Substitutions in a nanobody against a staphylococcal tRNA-m1A22 methylase

The starting design is a 113-residue nanobody that sits with all three CDR loops against a mostly helical surface of the tRNA-m1A22 methylase from Staphylococcus. All structures and binding changes described here are computed predictions, not laboratory measurements.

Target sequence: MILQSNIQTENLRQTLQQLNYEIIDEIIMEEKGHIYEIVVAEYSTQLIELSSDELKFGPKLLNNKNEYFIKKWQRELEALYHIKSKLNTEQHHQRLAQINDEIAVIERVL

Starting design: QVQLQESGGGLVQAGGSLRLSCAASGNTFILVVMGWYRQAPGKEREFVAAITRSGNTRYADSVKGRFTISRDNAKNTVYLQMNSLKPEDTAVYYCASLSGDYWGQGTQVTVSS

Structure prediction before any mutation:
């Protein structure tokens, strides 16, 4: 089964895990300025468990971080920092904590 | 919100060296992965090198062993040391965020034989 996603591939991986599909390959690429992820999965008779990093970034992509992987996640960091710049600690402390946590997760894998 | 300015380009003989600099200003905290691209006349822009805030580096195969990328986070500056230059290295060199969202204006490097 070959699946293509350009948004929220984490949700796709969560669904594959819930359906007990093993991710056997992943491709990240750019076409006409848009980043796409392709997930290749097979049904498994064994339990499929992915870490939070594997769900977010892709178990196969984490092992082969090409230029498009870096491009995607640097774009996400720039977006998160932009949102962060619009918030203040007095009114948005919980949202700021969530943003900072997400930034830290992404920076850890780059 | 981020401005990038390259410097250090010029004319150099084959086998020579140049050092490019990229000064960043504005919201520089967003610049986690920075790098260099180049574009020769009539060709597509191509990746040259990248460096993360923590200092991890990546290089295109065509420049590996000859070019060195570095950065000074306190000065918000990224460098490209180019050694053993070849005529095929002739191009406009661009500093960029690896997102592709922020680019400098470019600096010309010309390598004569």
């Amino acid at each position: 089964m070959i699946l293509q996603s350009n948004i929220q591939t984490e949700n796709l991986r969560q669904t594959l895990q819930q359906l007990n599909y093993e991710i056997i390959d992943e491709i990240i690429m750019e076409e006409k300025g848009h980043i796409y992820e392709i997930v290749v999965a097979e049904y498994s008779t064994q339990l499929i468990e992915l870490s939070s990093d594997e769900l977010k970034f892709g178990p196969k992509l984490l092992n082969n971080k090409n230029e498009y992987f870096i491009k995607k996640w640097q774009r996400e960091l720039e977006a998160l920092y932009h949102i962060k710049s619009k918030l203040n600690t007095e009114q948005h402390h919980q949202r700021l904590a969530q943003i900072n946590d997400e930034i830290a997760v992404i920076e850890r894998v780059l | 919100q981020v401005q990038l300015q390259e410097s250090g380009g010029g004319l150099v003989q084959a086998g020579g060296s140049l050092r490019l600099s990229c000064a960043a200003s504005g919201n520089t905290f967003i610049l986690v992965v920075m790098g260099w691209y180049r574009q020769a006349p009539g060709k597509e822009r191509e990746f040259v090198a990248a460096i993360t805030r923590s200092g991890n580096t990546r290089y295109a195969d065509s420049v590996k062993g000859r070019f060195t990328i570095s950065r000074d986070n306190a000065k918000n500056t990224v460098y490209l040391q180019m050694n053993s230059l070849k005529p095929e290295d002739t191009a406009v060199y661009y500093c960029a965020s690896l997102s592709g969202d922020y680019w400098g204006q470019g600096t010309q490097v010309t390598v004569s034989s």

Numbering runs sequentially along each chain, without an antibody scheme. In CDR1, binder F29 rests on target Y81, I30 on target E78 and Y81, V32 on target L77 and E107, and V33 on target I70 and L110. The backbones of I30 and V33 hydrogen-bond to target Q74. In CDR2, R53 forms a salt bridge with target E107, and R58 lies against target I70. In CDR3, L98 also meets target I70, while S99 lies against target Q74 and R75, bonding to the latter through its backbone. Target E78 takes hydrogen bonds from binder S97 and S99, touches binder Y102 and sits near the like charge of binder D101.

Each step modifies the binder, working from the best design so far.

Step 1. With R58→Y, predicted binding rises sharply. The CDR2 arginine touches target I70, whereas tyrosine reaches both I70 and K65, and its ring plausibly covers their nonpolar carbons better while removing a positive charge near the lysine. Binder V32 also gains a backbone hydrogen bond to target Q74, binder V33 packs against that glutamine, and framework F47 meets target E67. The substitution is kept.

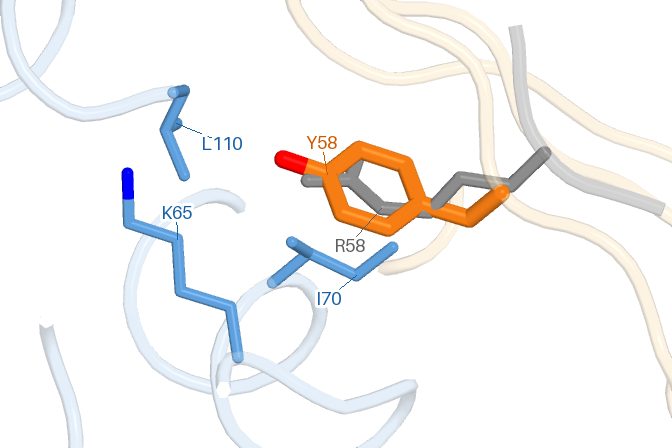
R58→Y beside target K65, I70 and L110, with the old side chain gray, the new one orange and target residues blue. Each close-up shows one of several predicted models, with close polar atoms joined by dashes; only those that persist from model to model count as bonds in the text.

Step 2. According to the model, F29→L probably lowers affinity by a wide margin. The phenylalanine lies against target Y81, and with leucine the nanobody cannot be placed reliably. Lost contact between two aromatic rings is an obvious suspect, but the result does not establish that a ring is required. F29 stays.

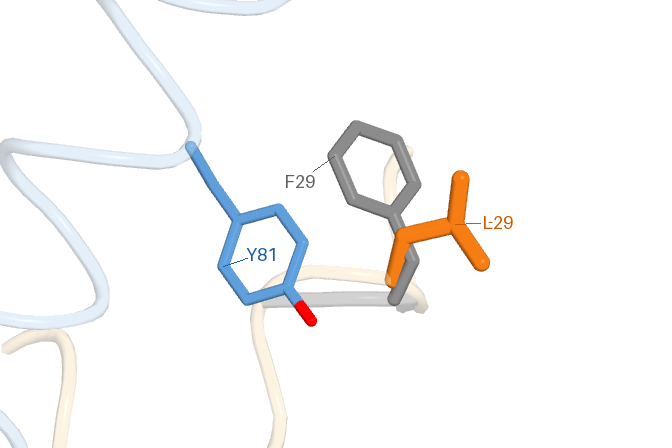
F29→L near target Y81, overlaid on the earlier pose.

Step 3. The computed effect of L31→V is strongly unfavorable. The CDR1 leucine only grazes target Q74, yet the valine variant has no dependable pose. The contacts do not explain this, although branching closer to the backbone might alter the loop's shape. L31 is retained.

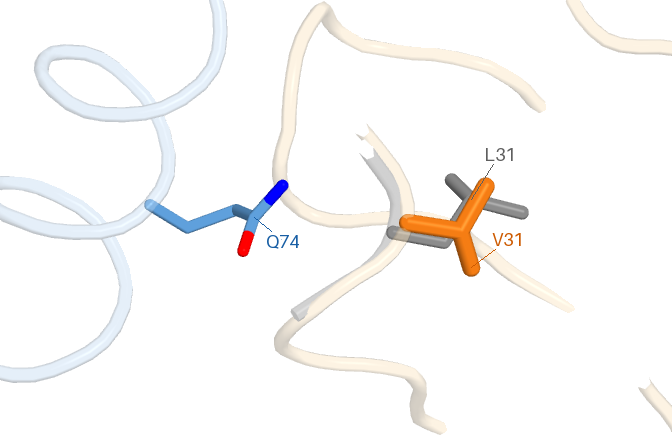
L31→V near target Q74, overlaid on the earlier pose.

Step 4. Swapped into the best design so far, V33→F severely impairs predicted binding. Valine fits against target I70 and Q74 while its backbone bonds to the glutamine. The variant's placement is uncertain, which suggests that a phenyl ring is too bulky where the chains approach so closely. It is discarded.

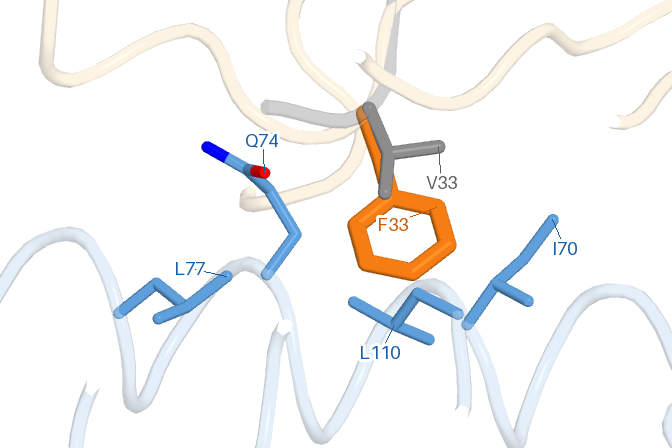
V33→F among target I70, Q74, L77 and L110, overlaid on the earlier pose.

Step 5. With R53→Y, modelled binding drops steeply. In the best design so far, the arginine hydrogen-bonds to target Y81 and pairs with target E107. Tyrosine cannot supply the positive charge for that salt bridge, a likely reason why no reliable complex emerges. R53 stays.

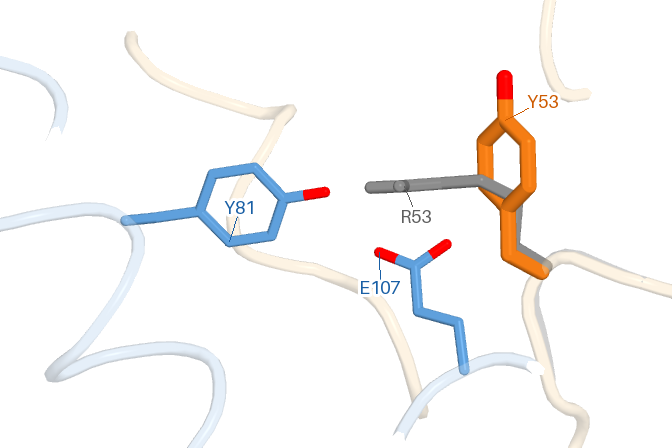
R53→Y near target Y81 and E107, overlaid on the earlier pose.

Step 6. The model indicates that T52→S probably boosts affinity. The CDR2 threonine packs against target L110, whereas serine hydrogen-bonds to that residue's backbone. Removing the methyl group may let the hydroxyl turn toward the main chain. Binder V33 loses its packing against target Q74, but the substitution is carried forward.

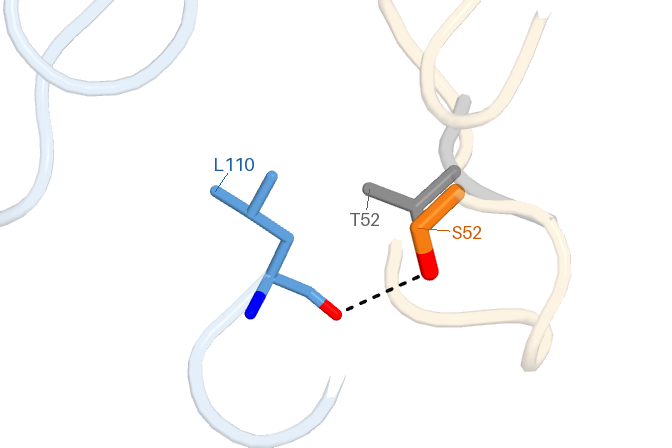
T52→S beside target L110.

Step 7. The predicted effect of L98→M is favorable. Methionine preserves the contact that this CDR3 leucine makes with target I70 and adds one with target Q74. Its longer, unbranched side chain probably follows the helix surface more closely. M98 is kept.

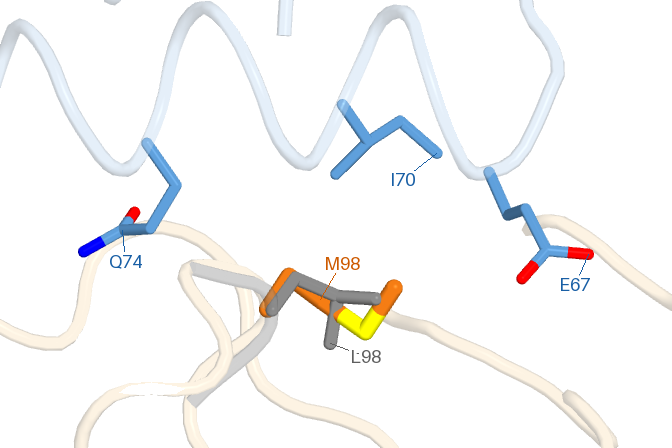
L98→M beside target E67, I70 and Q74.

Step 8. Introduced together, F29→S, S97→G and D101→K boost computed binding. Binder position 29 now only brushes target Y81, so its ring is dispensable in this combination. In CDR3, glycine gives up what had become a marginal contact with target E78, and lysine replaces a negative charge near that glutamate while hardly touching it. Relief of repulsion is plausible, but no single substitution can be credited. All three are kept.

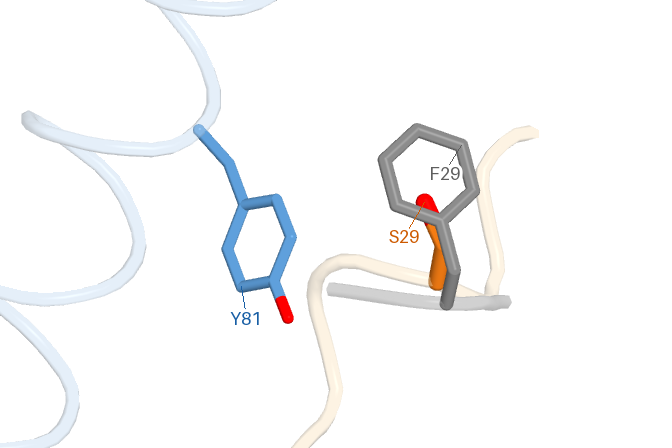
F29→S beside target Y81.

Step 9. With V32→H, V33→T and S99→E, predicted binding falls sharply. The two valines cover target I70, L77, E107 and L110, and the serine hydrogen-bonds to target E78. The variant cannot be positioned with confidence. Polar groups on a largely nonpolar patch and a new acid near target E78 could both contribute, but their effects are not separated. None is kept.

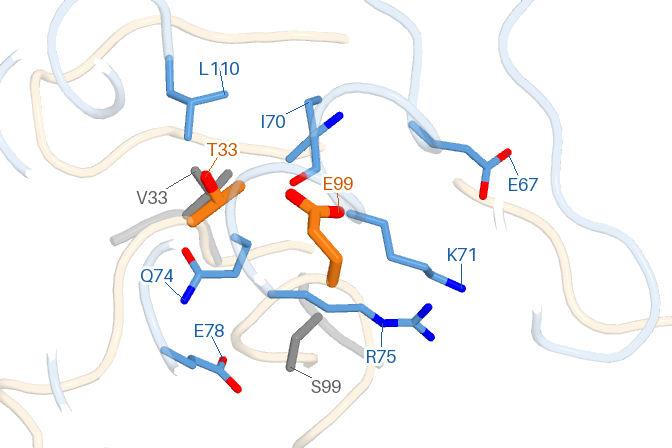
S99→E and V33→T near target I70, Q74, R75, E78 and L110, overlaid on the earlier pose.

Step 10. According to the model, L31→R probably lowers affinity. Leucine's light touch on target Q74 gives way to no consistent contact. Two hydrogen bonds also disappear, from the binder V32 backbone to target Q74 and from binder S54 to the target L110 backbone. This suggests an indirect effect on how the loops sit. L31 stays.

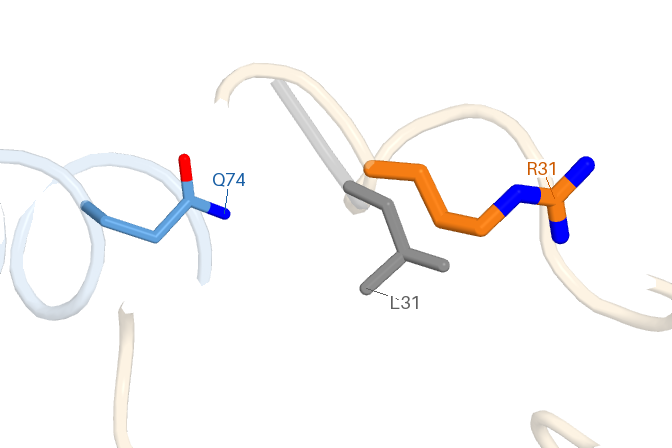
L31→R beside target Q74.

Step 11. The computed effect of V33→H is strongly unfavorable. Valine contacts target I70 and L110 and bonds through its backbone to target Q74, while histidine leaves the pose unresolved. Like phenylalanine, it probably needs more room than this site offers, and it is also polar. The valine is retained.

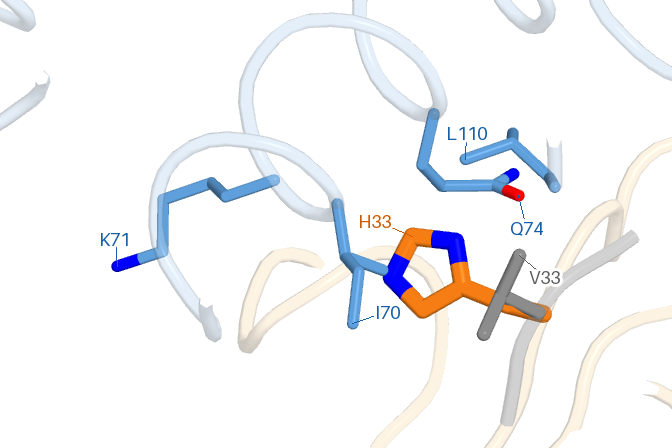
V33→H among target I70, K71, Q74 and L110, overlaid on the earlier pose.

Step 12. Placed in the best design so far, S99→N greatly impairs modelled binding. Serine's hydrogen bonds to target R75 and E78 are lost. Asparagine instead bonds to the backbone of target K71 and lies against K71 and Q74, and binder I30 loses contact with target E78. The larger amide apparently cannot fit where the hydroxyl does. S99 stays.

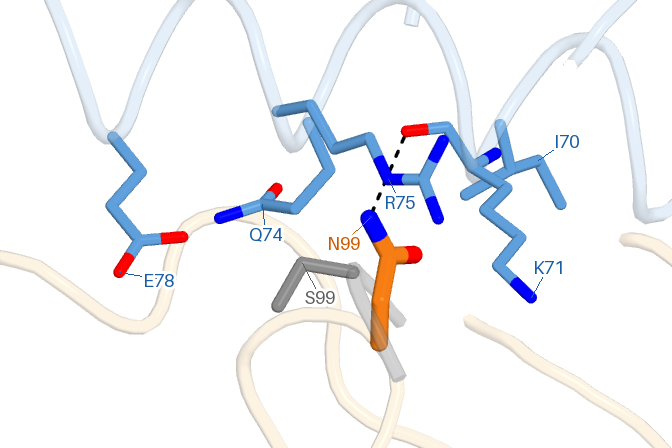
S99→N among target K71, Q74, R75 and E78.

Step 13. With S54→A, predicted binding holds roughly steady. The CDR2 serine hydrogen-bonds to the backbone of target L110, which alanine scarcely reaches. That bond seems to add little, perhaps because binder S52 and N56 also engage the same residue. With no clear gain, S54 is retained.

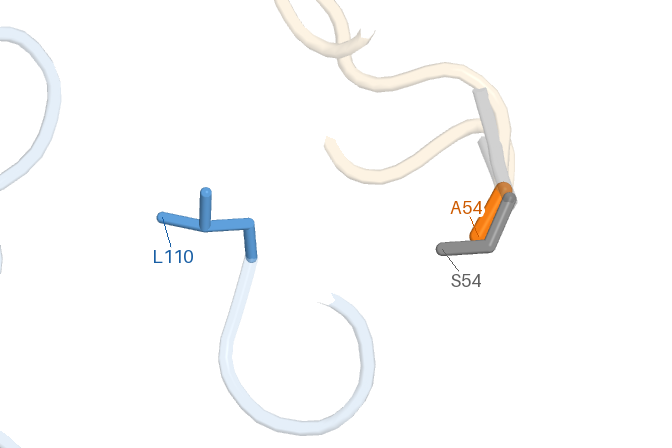
S54→A beside target L110.

Step 14. The model indicates that M98→W probably lowers affinity substantially. Tryptophan keeps the contact with target Q74 but loses target I70. Binder I30 and N56 lose their packing against target E78 and L110 respectively, and binder V32 loses its backbone bond to target Q74. The rigid ring may displace the nanobody, at a cost that a new salt bridge between binder K101 and target E78 does not repay. M98 stays.

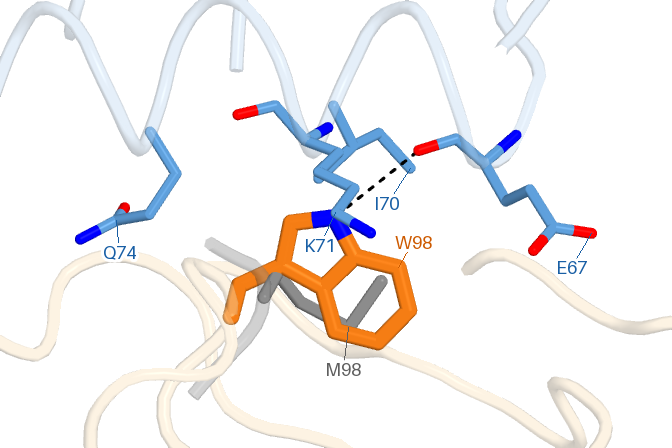
M98→W among target E67, I70, K71 and Q74.

Step 15. The combined predicted effect of S29→N, V32→Q and S52→Q is strongly unfavorable. Beforehand, binder S29 skims target Y81, V32 lies against target L77 and E107, and S52 bonds to the target L110 backbone. Afterward there is no trustworthy pose. Longer amide side chains may crowd the close contacts, although the cause cannot be assigned to one position. The set is discarded.

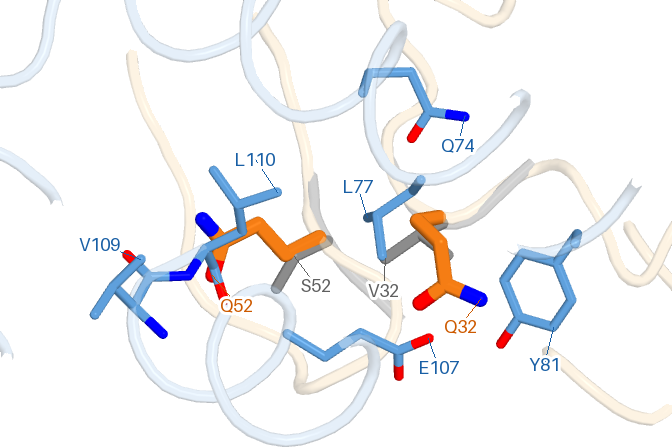
V32→Q and S52→Q near target Q74, L77, E107 and L110, overlaid on the earlier pose.

Step 16. Swapped in together, I30→A, L31→S and S99→A impair computed binding. Binder positions 30 and 31 keep the same partners, and A99 keeps serine's contacts except the hydrogen bond to target E78. That loss, the smaller surface of A30 or a change in the loop could each matter. Binder K101 again gains a salt bridge to target E78, but the set is not kept.

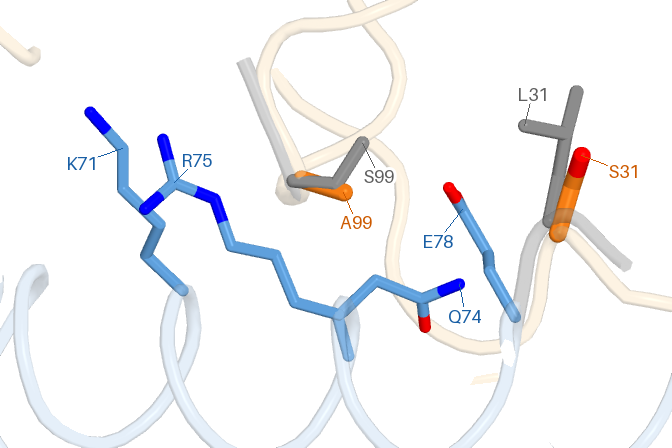
S99→A and L31→S near target K71, Q74, R75 and E78.

Step 17. With S99→I, modelled binding drops steeply. Isoleucine touches only target K71, abandoning target Q74, R75 and E78, and binder I30 loses both its backbone bond and its packing. Binder M98 and K101 pick up contacts with target E78, including the salt bridge, which suggests that the branched side chain shifts the whole interface. S99 is retained.

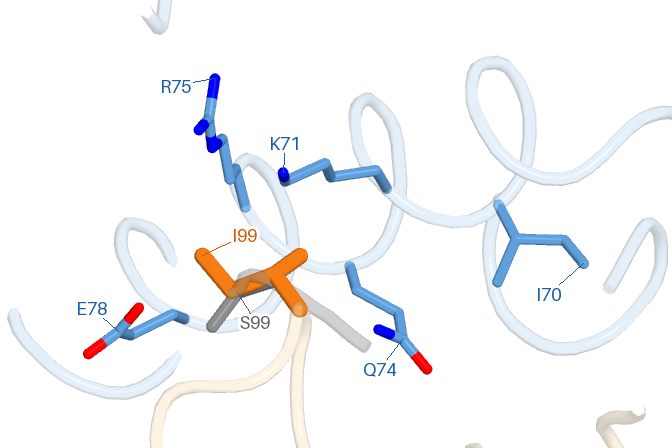
S99→I among target K71, Q74, R75 and E78.

Step 18. According to the model, L31→F, S52→M and Y58→R together probably lower affinity by a large amount. They enlarge a CDR1 residue that grazes target Q74, remove the hydroxyl beside target L110 and take away the ring covering target K65 and I70. No reliable pose results. Undoing step 1 is a likely contributor, though it is not isolated here. None is kept.

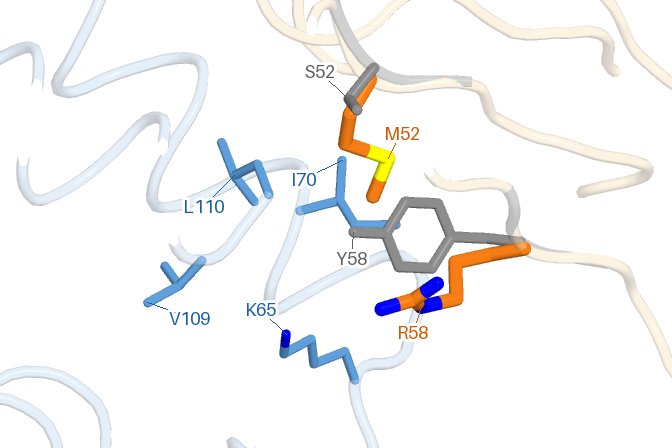
Y58→R and S52→M near target K65, I70, V109 and L110, overlaid on the earlier pose.

The best design overall is the one from step 8, carrying F29→S, T52→S, R58→Y, S97→G, L98→M and D101→K. It is predicted to bind far better than the starting design, and its interface is modelled with confidence.

Final design: QVQLQESGGGLVQAGGSLRLSCAASGNTSILVVMGWYRQAPGKEREFVAAISRSGNTYYADSVKGRFTISRDNAKNTVYLQMNSLKPEDTAVYYCAGMSGKYWGQGTQVTVSS

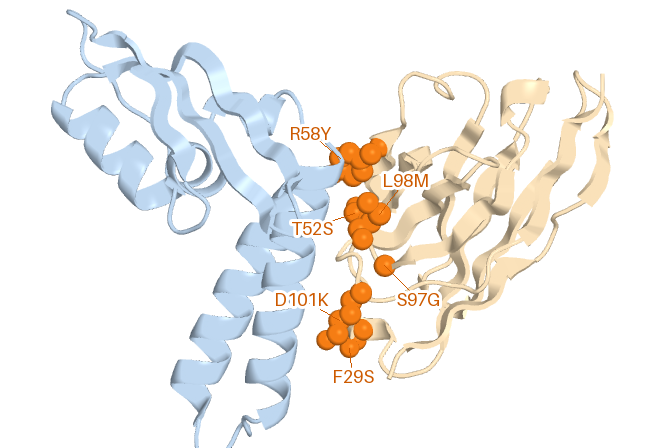
The final complex, with the target pale blue, the binder pale orange and side chains that differ from the start shown as orange spheres.

The predictions favor a binder that fits closely against the target helix bearing I70, Q74 and E78. In CDR1, the aliphatic residues I30, V32 and V33 provide packing while their backbones bond to target Q74, and leucine is preferred at position 31 despite little direct contact. In CDR3, the preference is for a flexible methionine at 98 and a small serine at 99 that can bond to target E78. In CDR2, it is for serine at 52 beside the target L110 backbone, a positive arginine at 53 facing target E107, and tyrosine at 58 over target K65 and I70, which gives the largest predicted gain. The hydroxyl at binder position 54 appears optional, and S29, G97 and K101 are supported only as a group.

The predictions disfavor rings at binder position 33, tryptophan at 98, larger side chains at 99 and trading the charge at 53 for tyrosine. An added salt bridge to target E78 does not rescue any variant that gives up the established packing or hydrogen bonds.